The target is a deazaflavin-dependent nitroreductase family protein from an unclassified Mycobacterium.

Target sequence: MNADCDTGSGVDGQYVPSQSEWVRTQVADYEASGGVAGAPLKGRPVVILTSVGAKSGKVRKNPVMRIVDGDRYVAVASAGESLTNPSRYANLVAHPTVRLQDGASVPVFQAREVSGKEKRYYWTVAERFWPHFPEYRRLAGGRDIPIMVLEPIALTHAGATVGEQT

Starting nanobody (numbered sequentially along the chain): QVQLVESGGGSVQAGGSLRLSCAASGVTLSDFSMGWFRQAPGKQREFVAAINRNGDRTYYADSVKGRFTITRDNAKNTMYLQMDSLKPEDTAVYYCNAWQMDDGIPIEEYWGQGTQVTVSS

Structure prediction before any mutation:
Amino acid sequence: MNADCDTGSGVDGQYVPSQSEWVRTQVADYEASGGVAGAPLKGRPVVILTSVGAKSGKVRKNPVMRIVDGDRYVAVASAGESLTNPSRYANLVAHPTVRLQDGASVPVFQAREVSGKEKRYYWTVAERFWPHFPEYRRLAGGRDIPIMVLEPIALTHAGATVGEQT
Amino acid sequence: QVQLVESGGGSVQAGGSLRLSCAASGVTLSDFSMGWFRQAPGKQREFVAAINRNGDRTYYADSVKGRFTITRDNAKNTMYLQMDSLKPEDTAVYYCNAWQMDDGIPIEEYWGQGTQVTVSS
Repeated sequence: MNADCDTGSGVDGQYVPSQSEWVRTQVADYEASGGVAGAPLKGRPVVILTSVGAKSGKVRKNPVMRIVDGDRYVAVASAGESLTNPSRYANLVAHPTVRLQDGASVPVFQAREVSGKEKRYYWTVAERFWPHFPEYRRLAGGRDIPIMVLEPIALTHAGATVGEQT
Repeated sequence: QVQLVESGGGSVQAGGSLRLSCAASGVTLSDFSMGWFRQAPGKQREFVAAINRNGDRTYYADSVKGRFTITRDNAKNTMYLQMDSLKPEDTAVYYCNAWQMDDGIPIEEYWGQGTQVTVSS
């Protein structure tokens, strides 16, 4: 589905740093080092998600757990033990084109919410990266936590000035 | 530095009871979900029980439901596992575990060193 013709990614805009000091610091260290510093958070690998706020339209950057399946990434839209989904979920639904920094490169991805058997599969993927997901889901009071799959987008149209390249 | 220390393990006859404690230093547990895991010889570590930060939600493995009770006392920075009607298959090293999520990221996780529970028939 959506390989965007990306001449202006839709993830560009005014960056609003997080009000959380640890988030600001993690993002800054990760970006400044190309992922050498700031990659583990308390022993857990993270990546930096750049997304657009659903209401503000402004650019936000957040560390998220590095959950990978081949060339796809998995974002679990949890908010601690909250009974509601985090604002990150609403942002991804409204603006599914995102950037993800895993190391030095920051490619573009399309977020897609999964359901049914596909969601069950991606829960098994997530559990390989953090085995507490089953307990966490139960402690969240049975809230059906969204899973977003980030699929890479080819940037072929960003380099084309005359016609399609095949 | 951060430490989780289990205590209250030991040997008991089948049908008996034990109460495990997990006390923390260097960290305030009220910000953490907590749980107990166990590992029997030759087996993989398995989940036993979990409790949320304020203690009003718990979850138990089927094998211990109705026999074990997890509680916490945040003022004492301590979690407990009351183990009743113990069976030989409950024999294991019991580990306490604390984890914290922020915006979908497990930003802190700690494990204790374990305490042995032995249930003889």

All structures here are computer models, and every binding outcome is a prediction drawn from them, not a measurement.

The first variant, W99L in CDR3, ranks lower than the starting design. The tryptophan lies against target W130, H132, E135 and L139, while the leucine version cannot be placed with confidence. The large ring may be needed to seat this form of the binder. The starting design remains the incumbent.

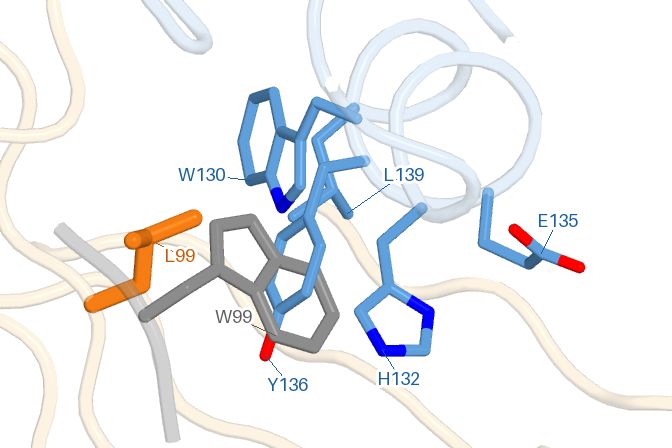
W99L, with the old side chain in gray, the new one in orange, and target W130, H132, E135, Y136 and L139 in blue. In every panel, a dashed line is a polar contact in that particular model; the text counts only contacts that most of the models share.

With N97Y/I105L, both in CDR3, predicted affinity rises. N97 hydrogen-bonds to target H132, whereas the tyrosine rests against that histidine and hydrogen-bonds to target W130. Residue 105, which only grazes target P63 as isoleucine, also brushes W22 and V23 as leucine. Binder W99 and E109 each give up an interaction with H132. An aromatic ring plausibly suits this aromatic patch, but the credit belongs to the pair, which becomes the incumbent.

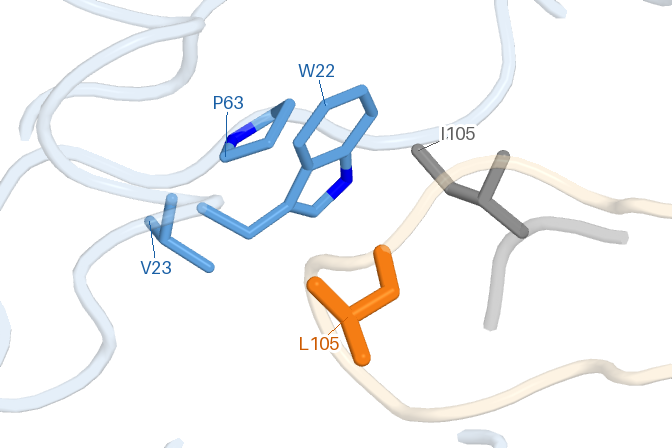
I105L near target W22, V23 and P63, with the old binder superposed on the new pose.

Y59D/G104T leaves predicted affinity about level. In CDR2, the aspartate keeps the tyrosine's contact with target R138 and adds a salt bridge, perhaps too exposed to be worth much. In CDR3, threonine skims target P63, V64 and R88 as glycine does, and also N62. Neither replacement is kept.

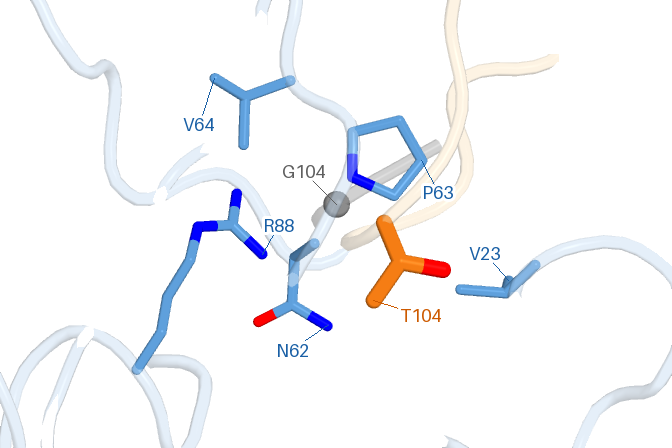
G104T beside target V23, N62, P63, V64 and R88.

R53M/I107V also ranks alongside the incumbent and is set aside. Methionine in CDR2 loses the salt bridge to target E81 but retains the close contact and backbone hydrogen bond. In CDR3, residue 107 moves from target M65 and W130 to W22 and L41, while binder D103 and G104 form backbone hydrogen bonds with target S78. Gains and losses may cancel.

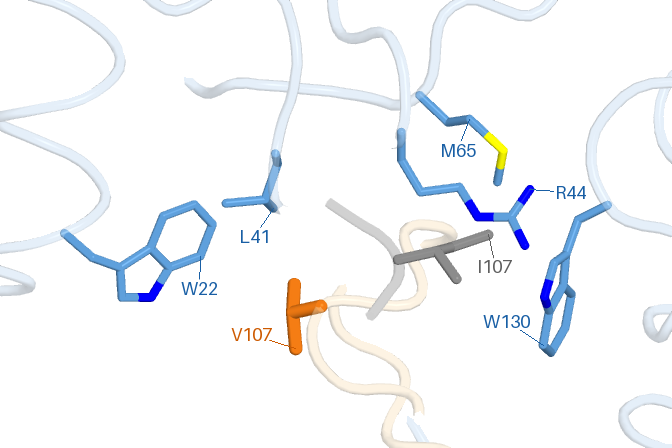
I107V among target W22, L41, R44, M65 and W130.

W99L, now made alongside Y97 and L105, ranks far higher. The pose shifts, and leucine sits against target W130, Y136 and L139, where tryptophan meets W130, E135 and L139. Framework F37 trades target H132 for L139, and binder Y59 reaches target A140 and G141. Binder S33 loses its hydrogen bond to target E81, and F47 leaves E135.

Since the same replacement ranks lower in the starting design, its value depends on its neighbors. Perhaps the bulky Y97 makes a smaller hydrophobic residue the better fit at 99. This variant is the new incumbent.

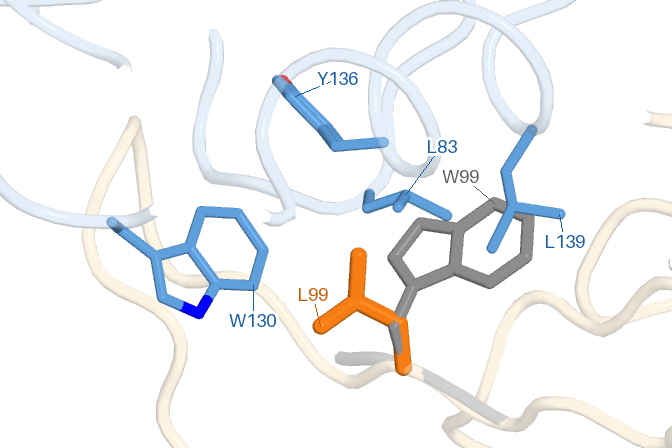
W99L with target L83, W130, Y136 and L139, the old binder overlaid on the new pose.

S33D/D102N makes little difference to the ranking. In CDR1, residue 33 stays at the fringe of target L139 and now grazes L83 too. In CDR3, asparagine settles against target W22, which the aspartate only brushes, and binder Y59 gains a hydrogen bond to target R143. These small additions bring no clear benefit, and the incumbent stays.

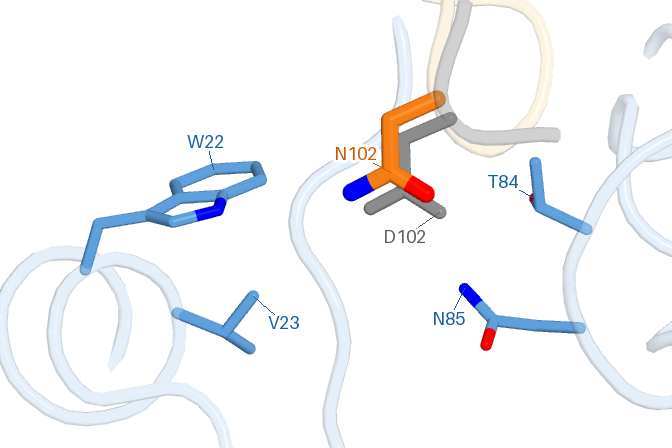
D102N near target W22, V23, T84 and N85.

Predicted affinity falls sharply with S33T/L99S. Threonine gains a hydrogen bond to target E81 and contact with Y136, but serine at 99 offers only a hydrogen bond to Y136 in place of leucine's fit against W130, Y136 and L139. The pose shifts, taking binder F37 off target L139. A small polar group probably leaves this hydrophobic patch poorly covered, though the threonine may share the blame.

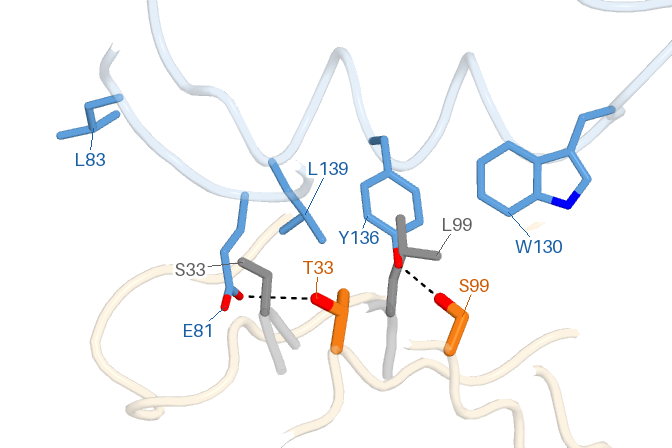
L99S and S33T with target E81, L83, W130, Y136 and L139.

The CDR2 pair R57Y/Y59F ranks lower. Tyrosine at 57 removes a positive charge close to target R143 and hydrogen-bonds to the backbone of G142, both seemingly helpful. Phenylalanine at 59 keeps target G141 but loses A140. That loss may outweigh the gains, although the contacts do not settle it.

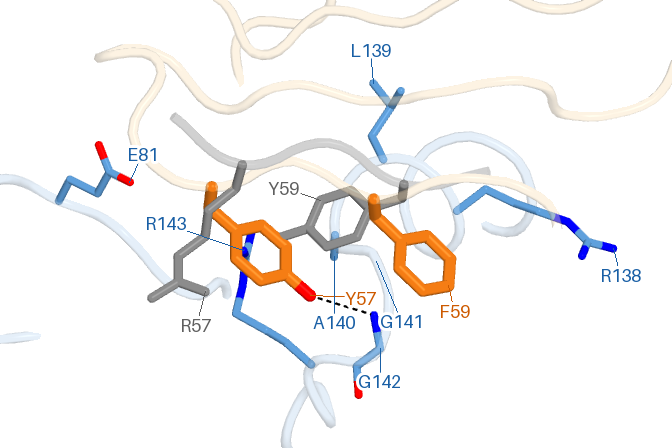
Y59F and R57Y beside target E81 and residues R138 through R143.

S33T/E109L ranks far below the incumbent, and its modeled position is unreliable. Binder S33 has only a glancing contact with target L139, but E109 in CDR3 forms a salt bridge with target R44 and hydrogen-bonds to W130 and H132. Leucine can make none of those bonds, so it is the likelier cause, though S33T is not tested alone.

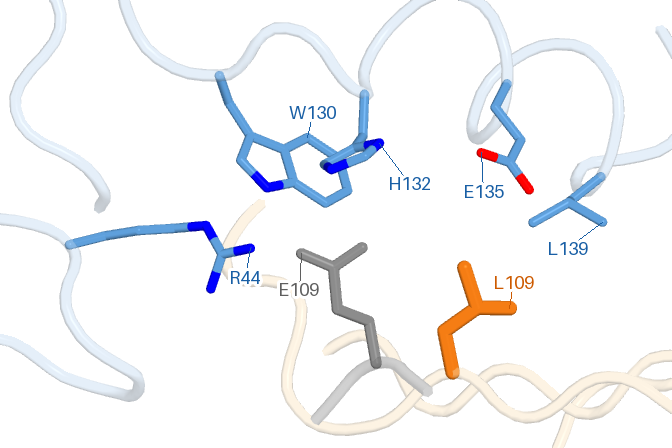
E109L with target R44, W130, H132, E135 and L139.

Y97N/I107L brings a steep fall in predicted affinity, again with no dependable model of the complex. In the incumbent, Y97 lies against target E135 and L139, and I107 against W22. Restoring asparagine recreates the N97 and L99 combination of the first variant, which also fails to settle. This supports the idea that L99 needs Y97, without ruling out an effect of I107L.

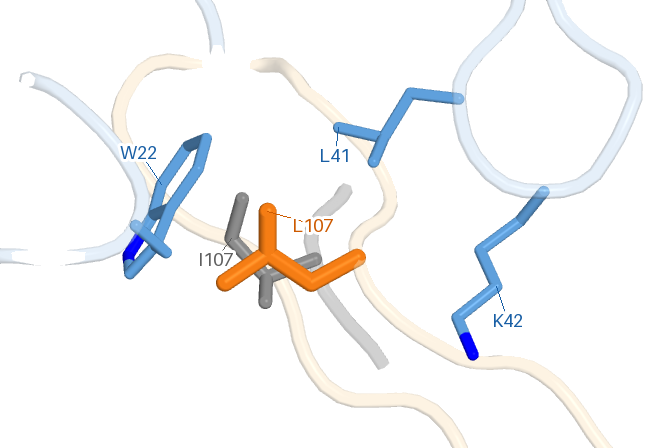
I107L near target W22, L41 and K42.

For Y59W/D102V, predicted affinity falls. Tryptophan, like phenylalanine, holds target G141 and loses A140, so a larger ring buys no extra contact. Valine only grazes target W22, without the aspartate's light contacts with T84 and N85. Either replacement could be responsible.

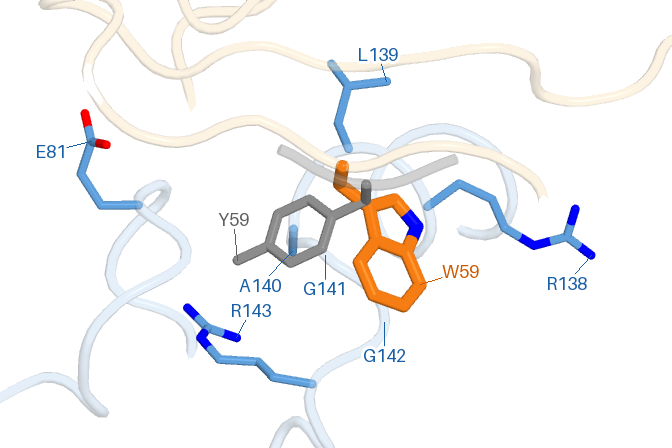
Y59W beside target E81 and residues R138 through R143.

D56G/Q100R, in CDR2 and CDR3 respectively, ranks higher. Neither position touches the target steadily before or after, so the effect appears indirect. Binder S33, the backbone of binder R53, and binder R57 all gain hydrogen bonds to target E81, the last to its backbone. Meanwhile, binder Y59, M101 and D103 lose contact with target A140, W130 and R88, respectively.

Glycine may let CDR2 bend toward E81, and the more positive net charge may ease the approach to that acidic residue. The pair is carried forward as the incumbent.

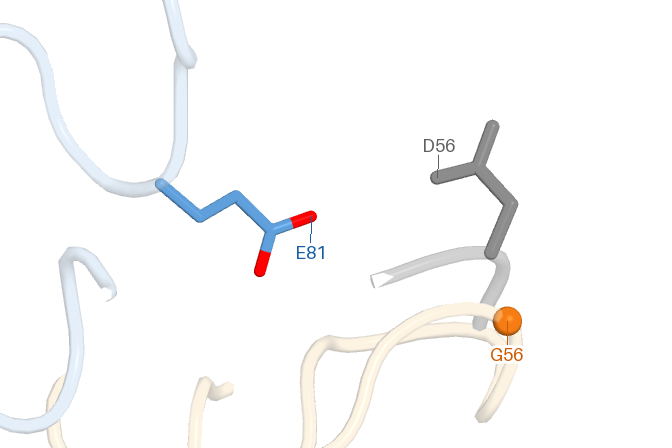
D56G and target E81.

S33A/R57L ranks much lower. Alanine lacks the hydroxyl that bonds to target E81 and has only faint contact with L139. Leucine loses the arginine's hydrogen bond to the E81 backbone and its contact with target L83. Binder R53 also loses its backbone bond to E81, which suggests that these polar interactions support one another.

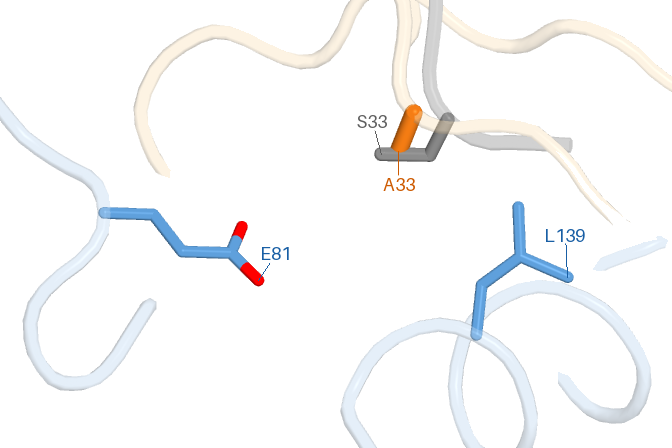
S33A with target E81 and L139.

Predicted affinity drops with D102E/L105P. The glutamate exchanges a hydrogen bond and close contact with target W22 for a backbone bond to G80. Proline keeps target L41, V64 and M65 and adds V46, but loses leucine's reach to W22 and P63. Binder D103 also leaves target W22 and V23, gaining a salt bridge to R88. The weakened hold of CDR3 around W22 is a plausible cause.

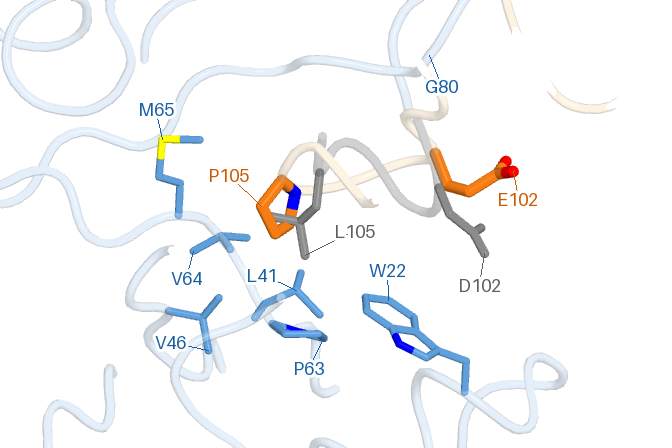
L105P and D102E among target W22, L41, V46, P63, V64, M65 and G80.

Y59I/D102E ranks below the incumbent as well. Here the glutamate keeps the hydrogen bond to target W22 but not the snug contact. The pose shifts, with residue 59 moving from target G141 to E135, R138 and L139, and binder F37 moving from E135 and L139 to H132. This resembles the starting arrangement, which may be the less favorable one.

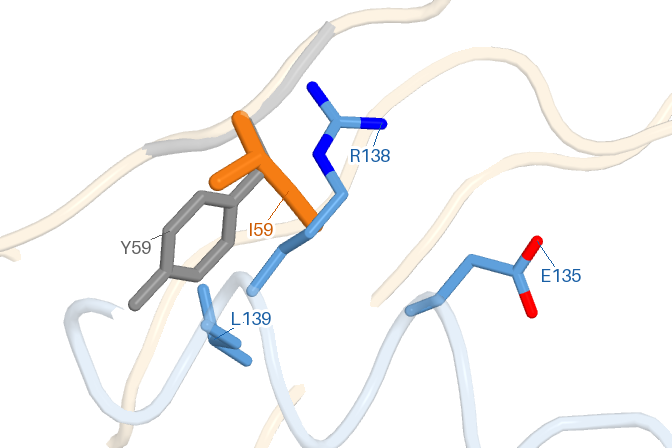
Y59I with target E135, R138 and L139, the old binder superposed on the new pose.

The CDR2 replacements A50I/R53E lower predicted affinity greatly. Isoleucine touches target L139 just as alanine does, but the glutamate loses all of the arginine's interactions with target E81. The pose shifts, and binder S33 lets go of E81 and L139. Methionine at 53 is tolerated in an earlier background, so repulsion from E81 may matter more than the missing salt bridge. Extra bulk at 50 could also contribute.

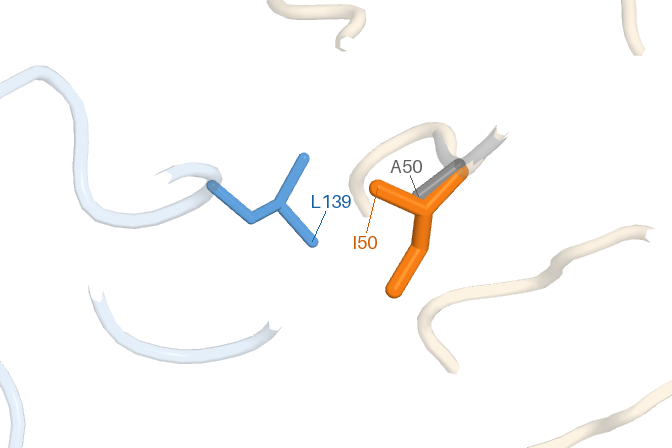
A50I and target L139, with the old binder overlaid on the new pose.

With S33K/E109S, the ranking falls a long way. Lysine gives up serine's contacts with target E81 and L139 and puts a positive charge near target R143. Serine at 109 merely brushes target H132, losing the glutamate's bonds to R44, W130 and H132. Framework R45 also loses its salt bridge to target E135. Both replacements look costly.

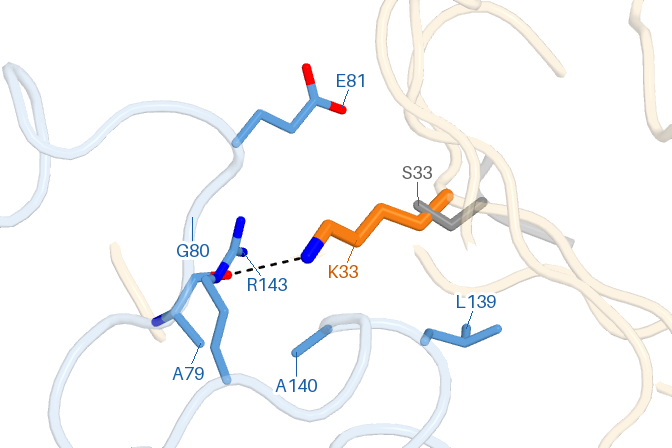
S33K near target A79, G80, E81, L139, A140 and R143.

The best design overall carries D56G, N97Y, W99L, Q100R and I105L. It ranks far higher than the start and has a confidently modeled interface.

Final sequence: QVQLVESGGGSVQAGGSLRLSCAASGVTLSDFSMGWFRQAPGKQREFVAAINRNGGRTYYADSVKGRFTITRDNAKNTMYLQMDSLKPEDTAVYYCYALRMDDGLPIEEYWGQGTQVTVSS

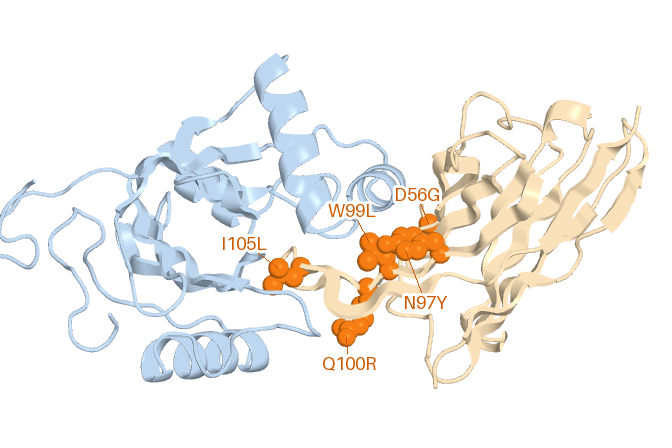
The final complex, with the target in pale blue, the binder in pale orange and side chains that differ from the start as orange spheres.

The predictions favor hydrophobic cover for target W130, Y136 and L139, provided by binder L99 in company with Y97 and supported by framework F37. They favor an acidic residue at binder 109, facing target R44, W130 and H132. Around target E81, they prefer the small hydroxyl of binder S33 and the arginines at 53 and 57, with G56 and R100 apparently helping indirectly. Binder L105 suits the nonpolar surface of target W22, L41 and P63 through M65, with D102 bonding to W22, and tyrosine remains the preferred residue at binder 59.

Changes to avoid are a small polar residue at 99, leucine at 99 without Y97, loss of the carboxylate at 109, proline at 105, and like charges next to target E81. Most of this evidence comes from paired replacements. Only W99L is tested alone, and its predicted effect reverses with the surrounding sequence.